# A minibinder for a Treponema DUF4325 protein

The target is a DUF4325 domain-containing protein from Treponema.

Target sequence: MRGYNIMETLKIAECGNGYQYQGPRFDDLGPDSGEEFRDEYLIPWLKNNNNASELCVDFEGTVLFTPSFLEESFGGAIRKGFEIVRKIQFKNIPPDVKQQLAKYINKAKKQ

Starting minibinder: MEKAEFRVELIISEDGIESIVIAYPTAKQLKEILRNYFGEEGKEYKKIAKKLLKDLRKGVIEEDIENLKPNSKLRIKKL

In silico complex, binder last:
């Protein structure tokens, strides 16, 4: 057990219809929103894996990355009190998008 | 495994603030992105897709699409 890492991975492509084309910030602006992903998939996953040693979110399958989706999903989870988002490892995300996401996470504050 | 053929930026400017949607699509996915972003007029996205593919084969790497989505610019680069 000591040499065994427990990593839990959320594969976005397995959430809902897969969020291949990330939508707007809020549900009332259109489908596949950051609000929807945050509330229906990200936060429940964080609650279910609060004891995992490492958390990973995998963007494999994502084609289009929307700033407001990313900020609402991950920054929004932090605003709702889920500080553990700051420790999430991100896979299969382009470097320029990853840098953008890191900025959102760093700026977000618990409300 | 399909590899991305293009890097796409949709640049939206509001009140002097730029917001950049970034995509790494195949050609098929690029057509779908155009449908999703401009497809309310159906025919307009098809015209744009044809023009973009022709221009990209000639080496053009940036196109502005102001008529279909105000305050936005579409930039496409072949990978």

All structures and binding effects here are model predictions, and experiments might show otherwise.

## Candidate 1

Could glutamine in place of Met1, valine in place of Ile22 and glutamine in place of Glu32 strengthen the starting binder's grip? Met1 grazes target Glu60, and Glu32 hydrogen-bonds to target Tyr21. Ile22, in the binder's second strand, pairs backbones with target Phe65 and rests against Val97.

No, predicted binding falls sharply, so the starting sequence remains the working design. No reliable complex emerges, and no single substitution can be blamed.

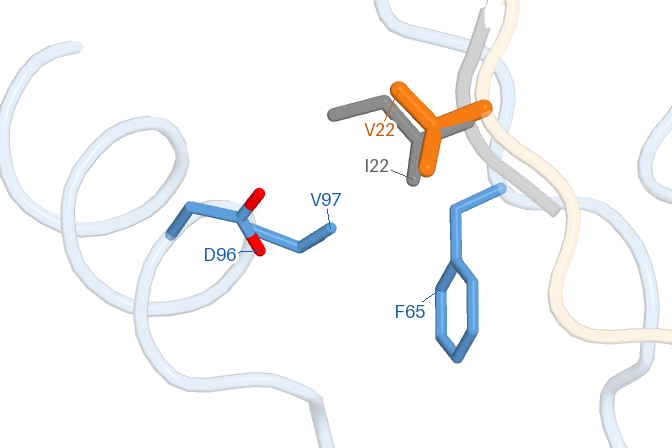
Valine in place of Ile22 near target Phe65, Asp96 and Val97, with the old side chain gray, the new orange and the target blue. Each close-up shows one of several predicted models, with close polar atoms joined by dashes; the text counts only contacts that most of the models share.

## Candidate 2

Does serine in place of Val60 make the binder stickier? This binder loop residue has no lasting target contact.

No, it is predicted to be less sticky. Serine makes no lasting contact either, but binder Val21 loses touch with target Thr66, suggesting an indirect effect.

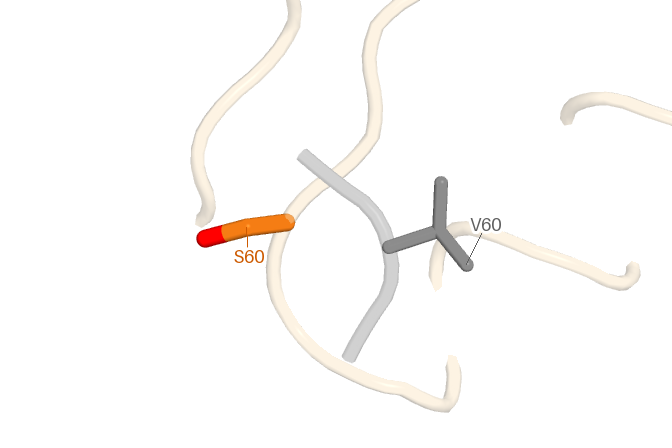
Serine in place of Val60, with the old binder overlaid on the new pose and no target residue nearby.

## Candidate 3

Would histidine in place of Tyr24 compromise the binder's hold? Just beyond the second strand, Tyr24 pairs backbones with target Val63, leans on Pro94 and hydrogen-bonds to Asp96.

Yes, the predicted hold weakens greatly, with no dependable docking. The shorter histidine may be unable to both cover Pro94 and reach Asp96.

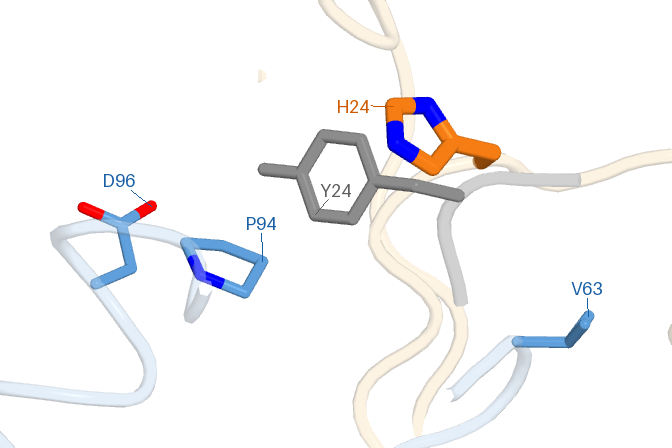
Histidine in place of Tyr24, with target Val63, Pro94 and Asp96.

## Candidate 4

Should serine in place of Ala23 be a priority? This second-strand alanine sits against target Leu64.

No, predicted binding drops steeply, and the binder's placement becomes uncertain. A hydroxyl may suit leucine's greasy surface less well, though that hardly explains so large a drop.

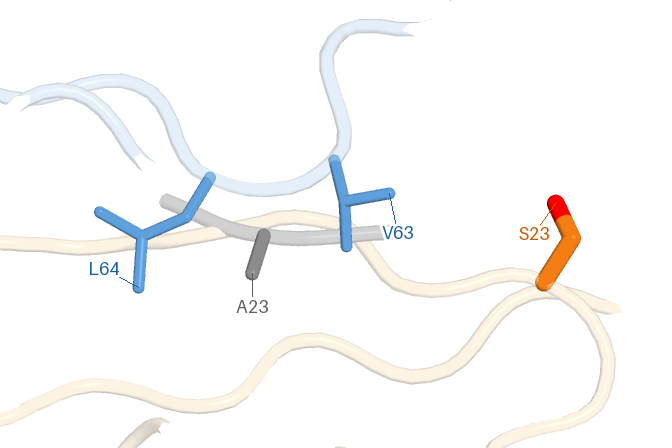
Serine in place of Ala23, overlaid on the earlier pose beside target Val63 and Leu64.

## Candidate 5

Could tyrosine in place of Ala23, threonine in place of Tyr24 and isoleucine in place of Tyr37 boost binding? Ala23 meets target Leu64, Tyr24 engages Val63, Pro94 and Asp96, and the binder's helical Tyr37 has no stable contact.

No, they are expected to reduce it severely, leaving no credible complex. Crowding at position 23 and the missing ring at 24 are both plausible causes.

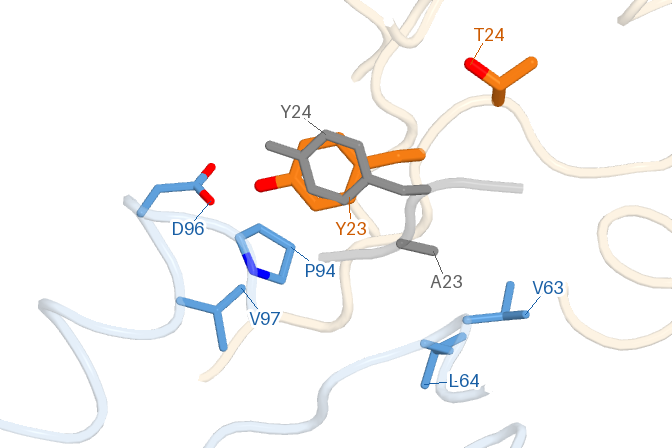
Tyrosine in place of Ala23 and threonine in place of Tyr24, overlaid on the earlier pose with target Val63, Leu64, Pro94, Asp96 and Val97.

## Candidate 6

Do lysine in place of Ile20, aspartate in place of Glu32 and phenylalanine in place of Tyr37 make the binder stickier? Second-strand Ile20 brushes target Phe65, Pro67 and Gln100, Glu32 hydrogen-bonds to target Tyr21, and Tyr37 lacks a steady partner.

No, the binder is modelled as far less sticky, without a settled position. Lysine may bring charge too near nonpolar residues, or aspartate may fall short of Tyr21.

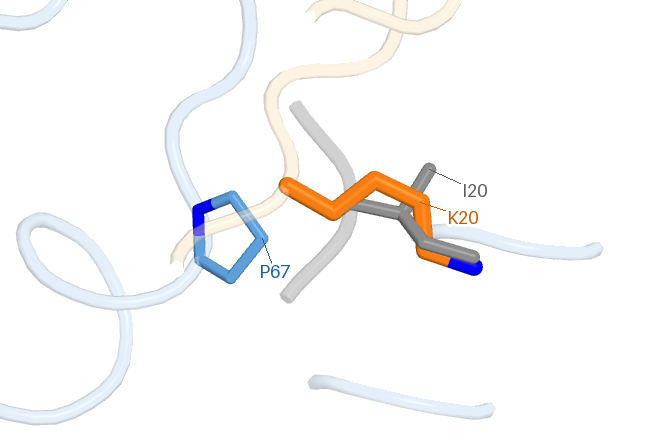
Lysine in place of Ile20, with target Pro67.

## Candidate 7

Would lysine in place of Arg7, glutamate in place of Gln29 and aspartate in place of Glu32 loosen the hold? Arg7, in the binder's first strand, forms a salt bridge with target Asp96. From its first helix, Gln29 touches target Val63 and Glu32 hydrogen-bonds to Tyr21.

Yes, drastically in the prediction, which finds no trustworthy arrangement. Each substitution looks conservative, but together they shorten two charged side chains and put a charge beside valine, any of which could matter.

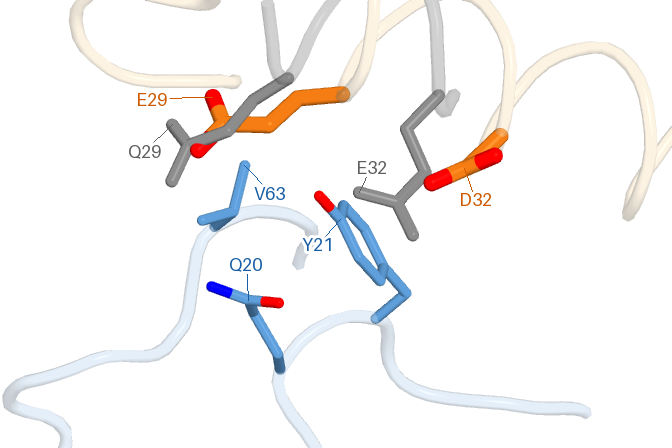
Glutamate in place of Gln29 and aspartate in place of Glu32, overlaid on the earlier pose with target Gln20, Tyr21 and Val63.

## Candidate 8

Does leucine in place of Val21 deserve priority? This second-strand valine nestles against target Leu64, Thr66 and Pro67.

No, computed binding falls a long way. Leucine keeps Leu64 and Thr66 but loses Pro67. Valine's compact, branched shape favors strands and probably fits this spot better.

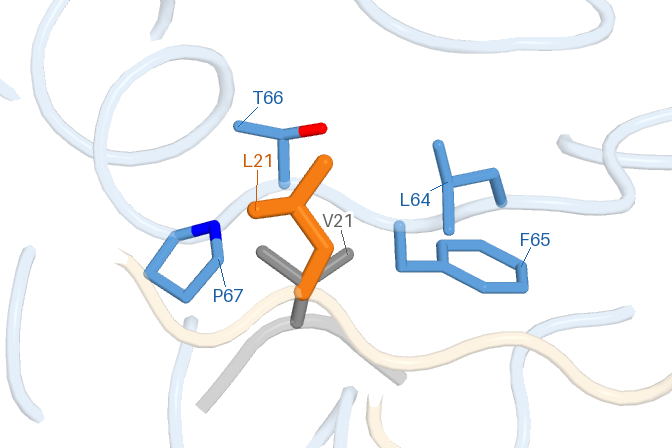
Leucine in place of Val21, with target Leu64, Phe65, Thr66 and Pro67.

## Candidate 9

Could tyrosine in place of Gln29 enhance binding? The binder's helical glutamine lies against target Val63.

No, predicted binding is much weaker, and no convincing complex forms. The rigid ring may be too bulky where flexible glutamine fits.

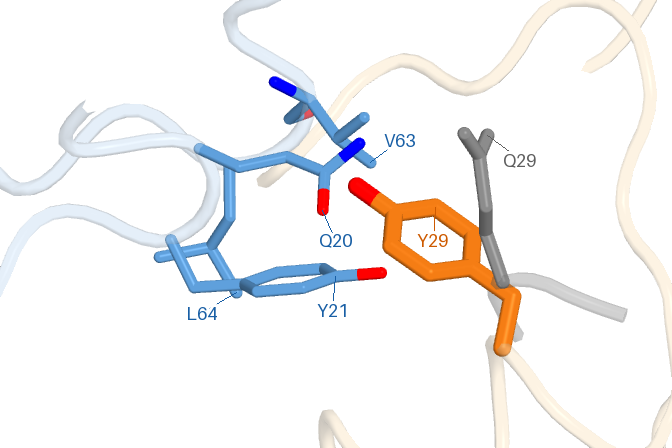
Tyrosine in place of Gln29, overlaid on the earlier pose with target Gln20, Tyr21, Val63 and Leu64.

## Candidate 10

Do tyrosine in place of Ala23, phenylalanine in place of Ile33 and glycine in place of Asn36 add stickiness? Ala23 touches target Leu64. In the binder's first helix, Ile33 contacts target Tyr21 and Leu64, while Asn36 has no regular partner.

No, expected stickiness plunges, and the docking is unreliable. Two new rings could crowd Leu64, and glycine could destabilize the helix.

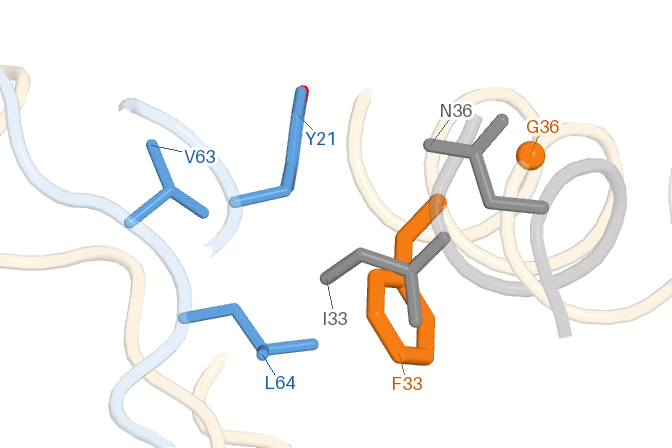
Phenylalanine in place of Ile33 and glycine in place of Asn36, overlaid on the earlier pose with target Tyr21, Val63 and Leu64.

## Candidate 11

Would threonine in place of Ile20 compromise the hold? The binder's isoleucine only skims target Phe65, Pro67 and Gln100.

Unlikely; the predicted hold tightens, and this becomes the working design. Thr20 gains a backbone hydrogen bond with target Gln100, although binder Val21 loses Pro67, so that contact appears dispensable. Threonine keeps isoleucine's strand-friendly branching, and its smaller, polar side chain probably suits this edge.

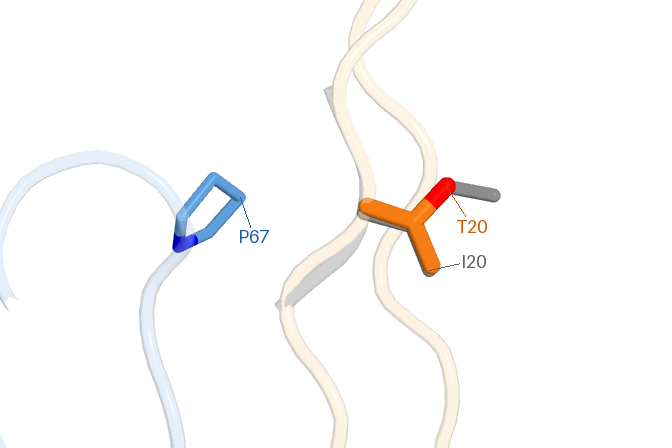
Threonine in place of Ile20, with target Pro67.

## Candidate 12

Should proline in place of Ser19, proline in place of Ala23 and methionine in place of Gln29 be prioritized? Ser19 lightly touches target Pro67, Ala23 meets Leu64, and Gln29 meets Val63.

No, predicted binding collapses, with no clear placement. Proline lacks a backbone NH, so two could distort the binder's pairing strand, though methionine may contribute too.

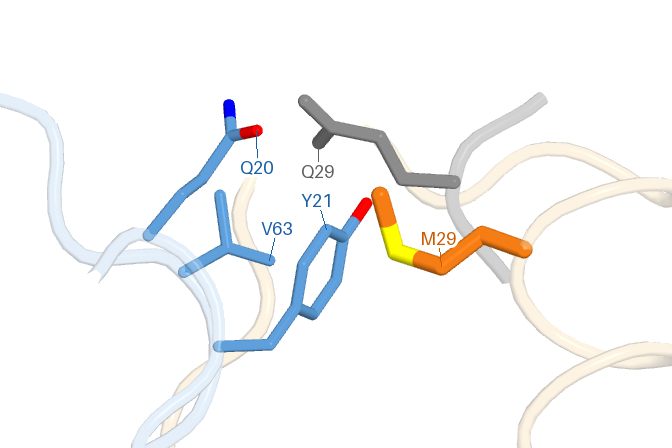
Methionine in place of Gln29, overlaid on the earlier pose with target Gln20, Tyr21 and Val63.

## Candidate 13

Could isoleucine in place of Ser72, valine in place of Ile76 and threonine in place of Lys77 boost binding? All lie in the binder's fourth strand, without sustained target contact.

Yes, predicted binding rises, and all three join the working design. The new residues also stay off the target, so contacts do not explain the gain. These strand-favoring side chains may collectively steady the fold.

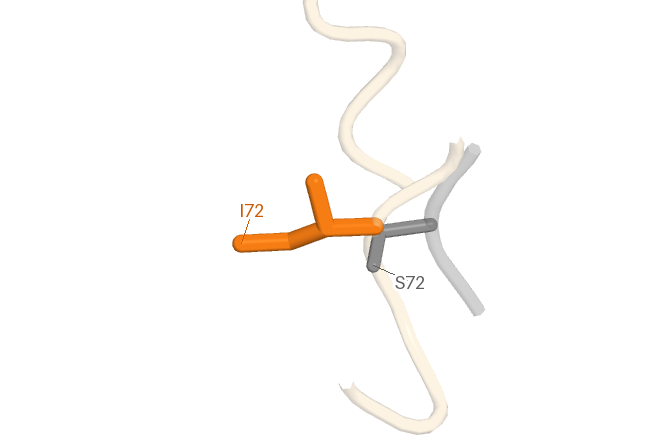
Isoleucine in place of Ser72, with no target residue nearby.

## Candidate 14

Does serine in place of Ala23 make the current working design stickier? The alanine still adjoins target Leu64.

No, it is predicted to be about equally sticky, and alanine stays. Serine keeps the Leu64 contact. Given candidate 4, tolerance for this hydroxyl apparently depends on the rest of the binder.

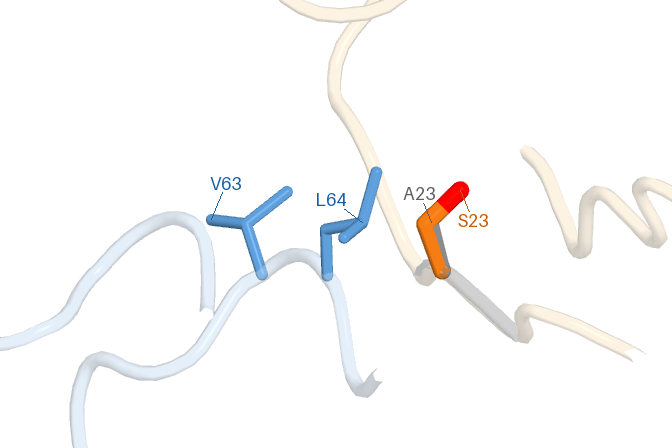
Serine in place of Ala23, with target Val63 and Leu64.

## Candidate 15

Would alanine in place of Met1 weaken the hold? The binder's first residue now grazes target Gly61.

Unlikely; the computed hold is roughly unchanged, and methionine stays. Alanine brushes target Glu60 instead, suggesting that this terminus contributes little.

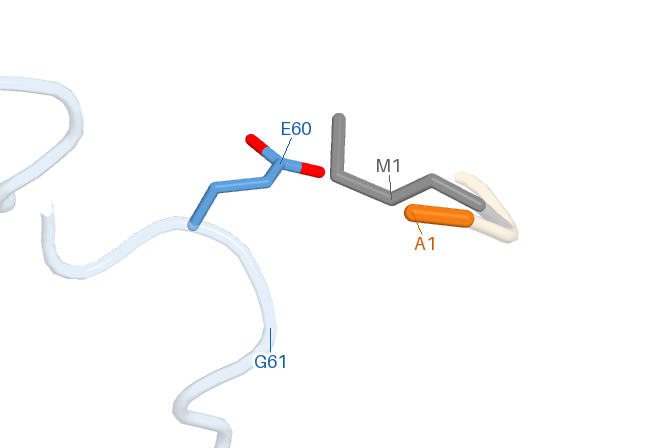
Alanine in place of Met1, with target Glu60 and Gly61.

## Candidate 16

Is histidine in place of Tyr37 worth prioritizing? This helical binder residue now faintly touches target Leu64 and Thr66.

No, predicted binding falls. Histidine keeps no consistent target contact. The larger tyrosine may shelter the interface rim or support the binder's own packing.

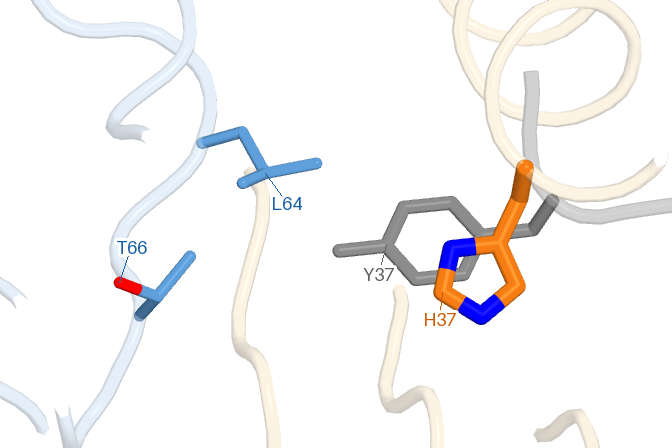
Histidine in place of Tyr37, with target Leu64 and Thr66.

## Candidate 17

Could glycine in place of Arg7 strengthen binding? The binder's arginine forms a salt bridge with target Asp96.

No, modelled binding drops heavily, and no reliable complex remains. Glycine removes the positive charge and may also loosen the first strand.

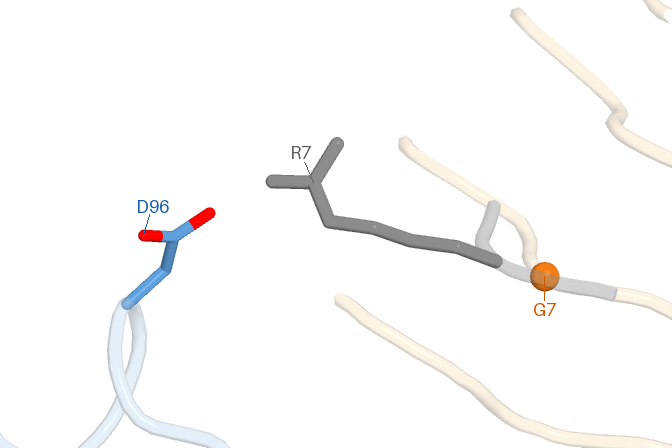
Glycine in place of Arg7, with target Asp96.

## What this target wants

The best design is candidate 13, carrying Thr20, Ile72, Val76 and Thr77. It is predicted to bind far better than the start, with a confidently modelled interface.

Final sequence: MEKAEFRVELIISEDGIESTVIAYPTAKQLKEILRNYFGEEGKEYKKIAKKLLKDLRKGVIEEDIENLKPNIKLRVTKL

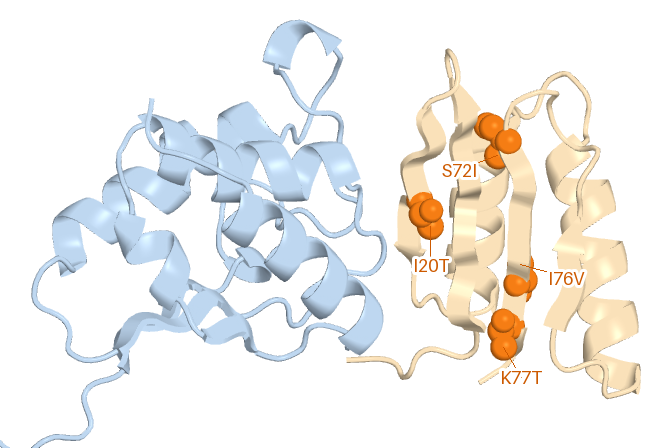
The final complex, with the target pale blue, the binder pale orange and the substituted side chains as orange spheres.

The predictions favor a binder strand running along target residues 63 to 67, with Ile22 and Tyr24 pairing backbones with target Phe65 and Val63. Around target Leu64, they favor compact nonpolar side chains: binder Val21, Ala23 and Ile33. Target Asp96 is best served by the charge of binder Arg7 and a hydrogen bond from Tyr24, whose ring is suited to Pro94, while Ile22 covers target Val97.

At the edges, the predictions favor small, polar Thr20 near target Gln100, flexible Gln29 against Val63, and tyrosine at binder position 37. Binder Glu32's hydrogen bond to target Tyr21 is absent from the final interface, so it appears optional.

They disfavor leucine at binder position 21, histidine at 24 or 37, tyrosine at 29 and glycine at 7. Prolines in the pairing strand and rings at 23 or 33 are suspect, though tried only in combinations. Distant positions also affect predicted binding, with Val60 and the revised fourth strand both worth keeping.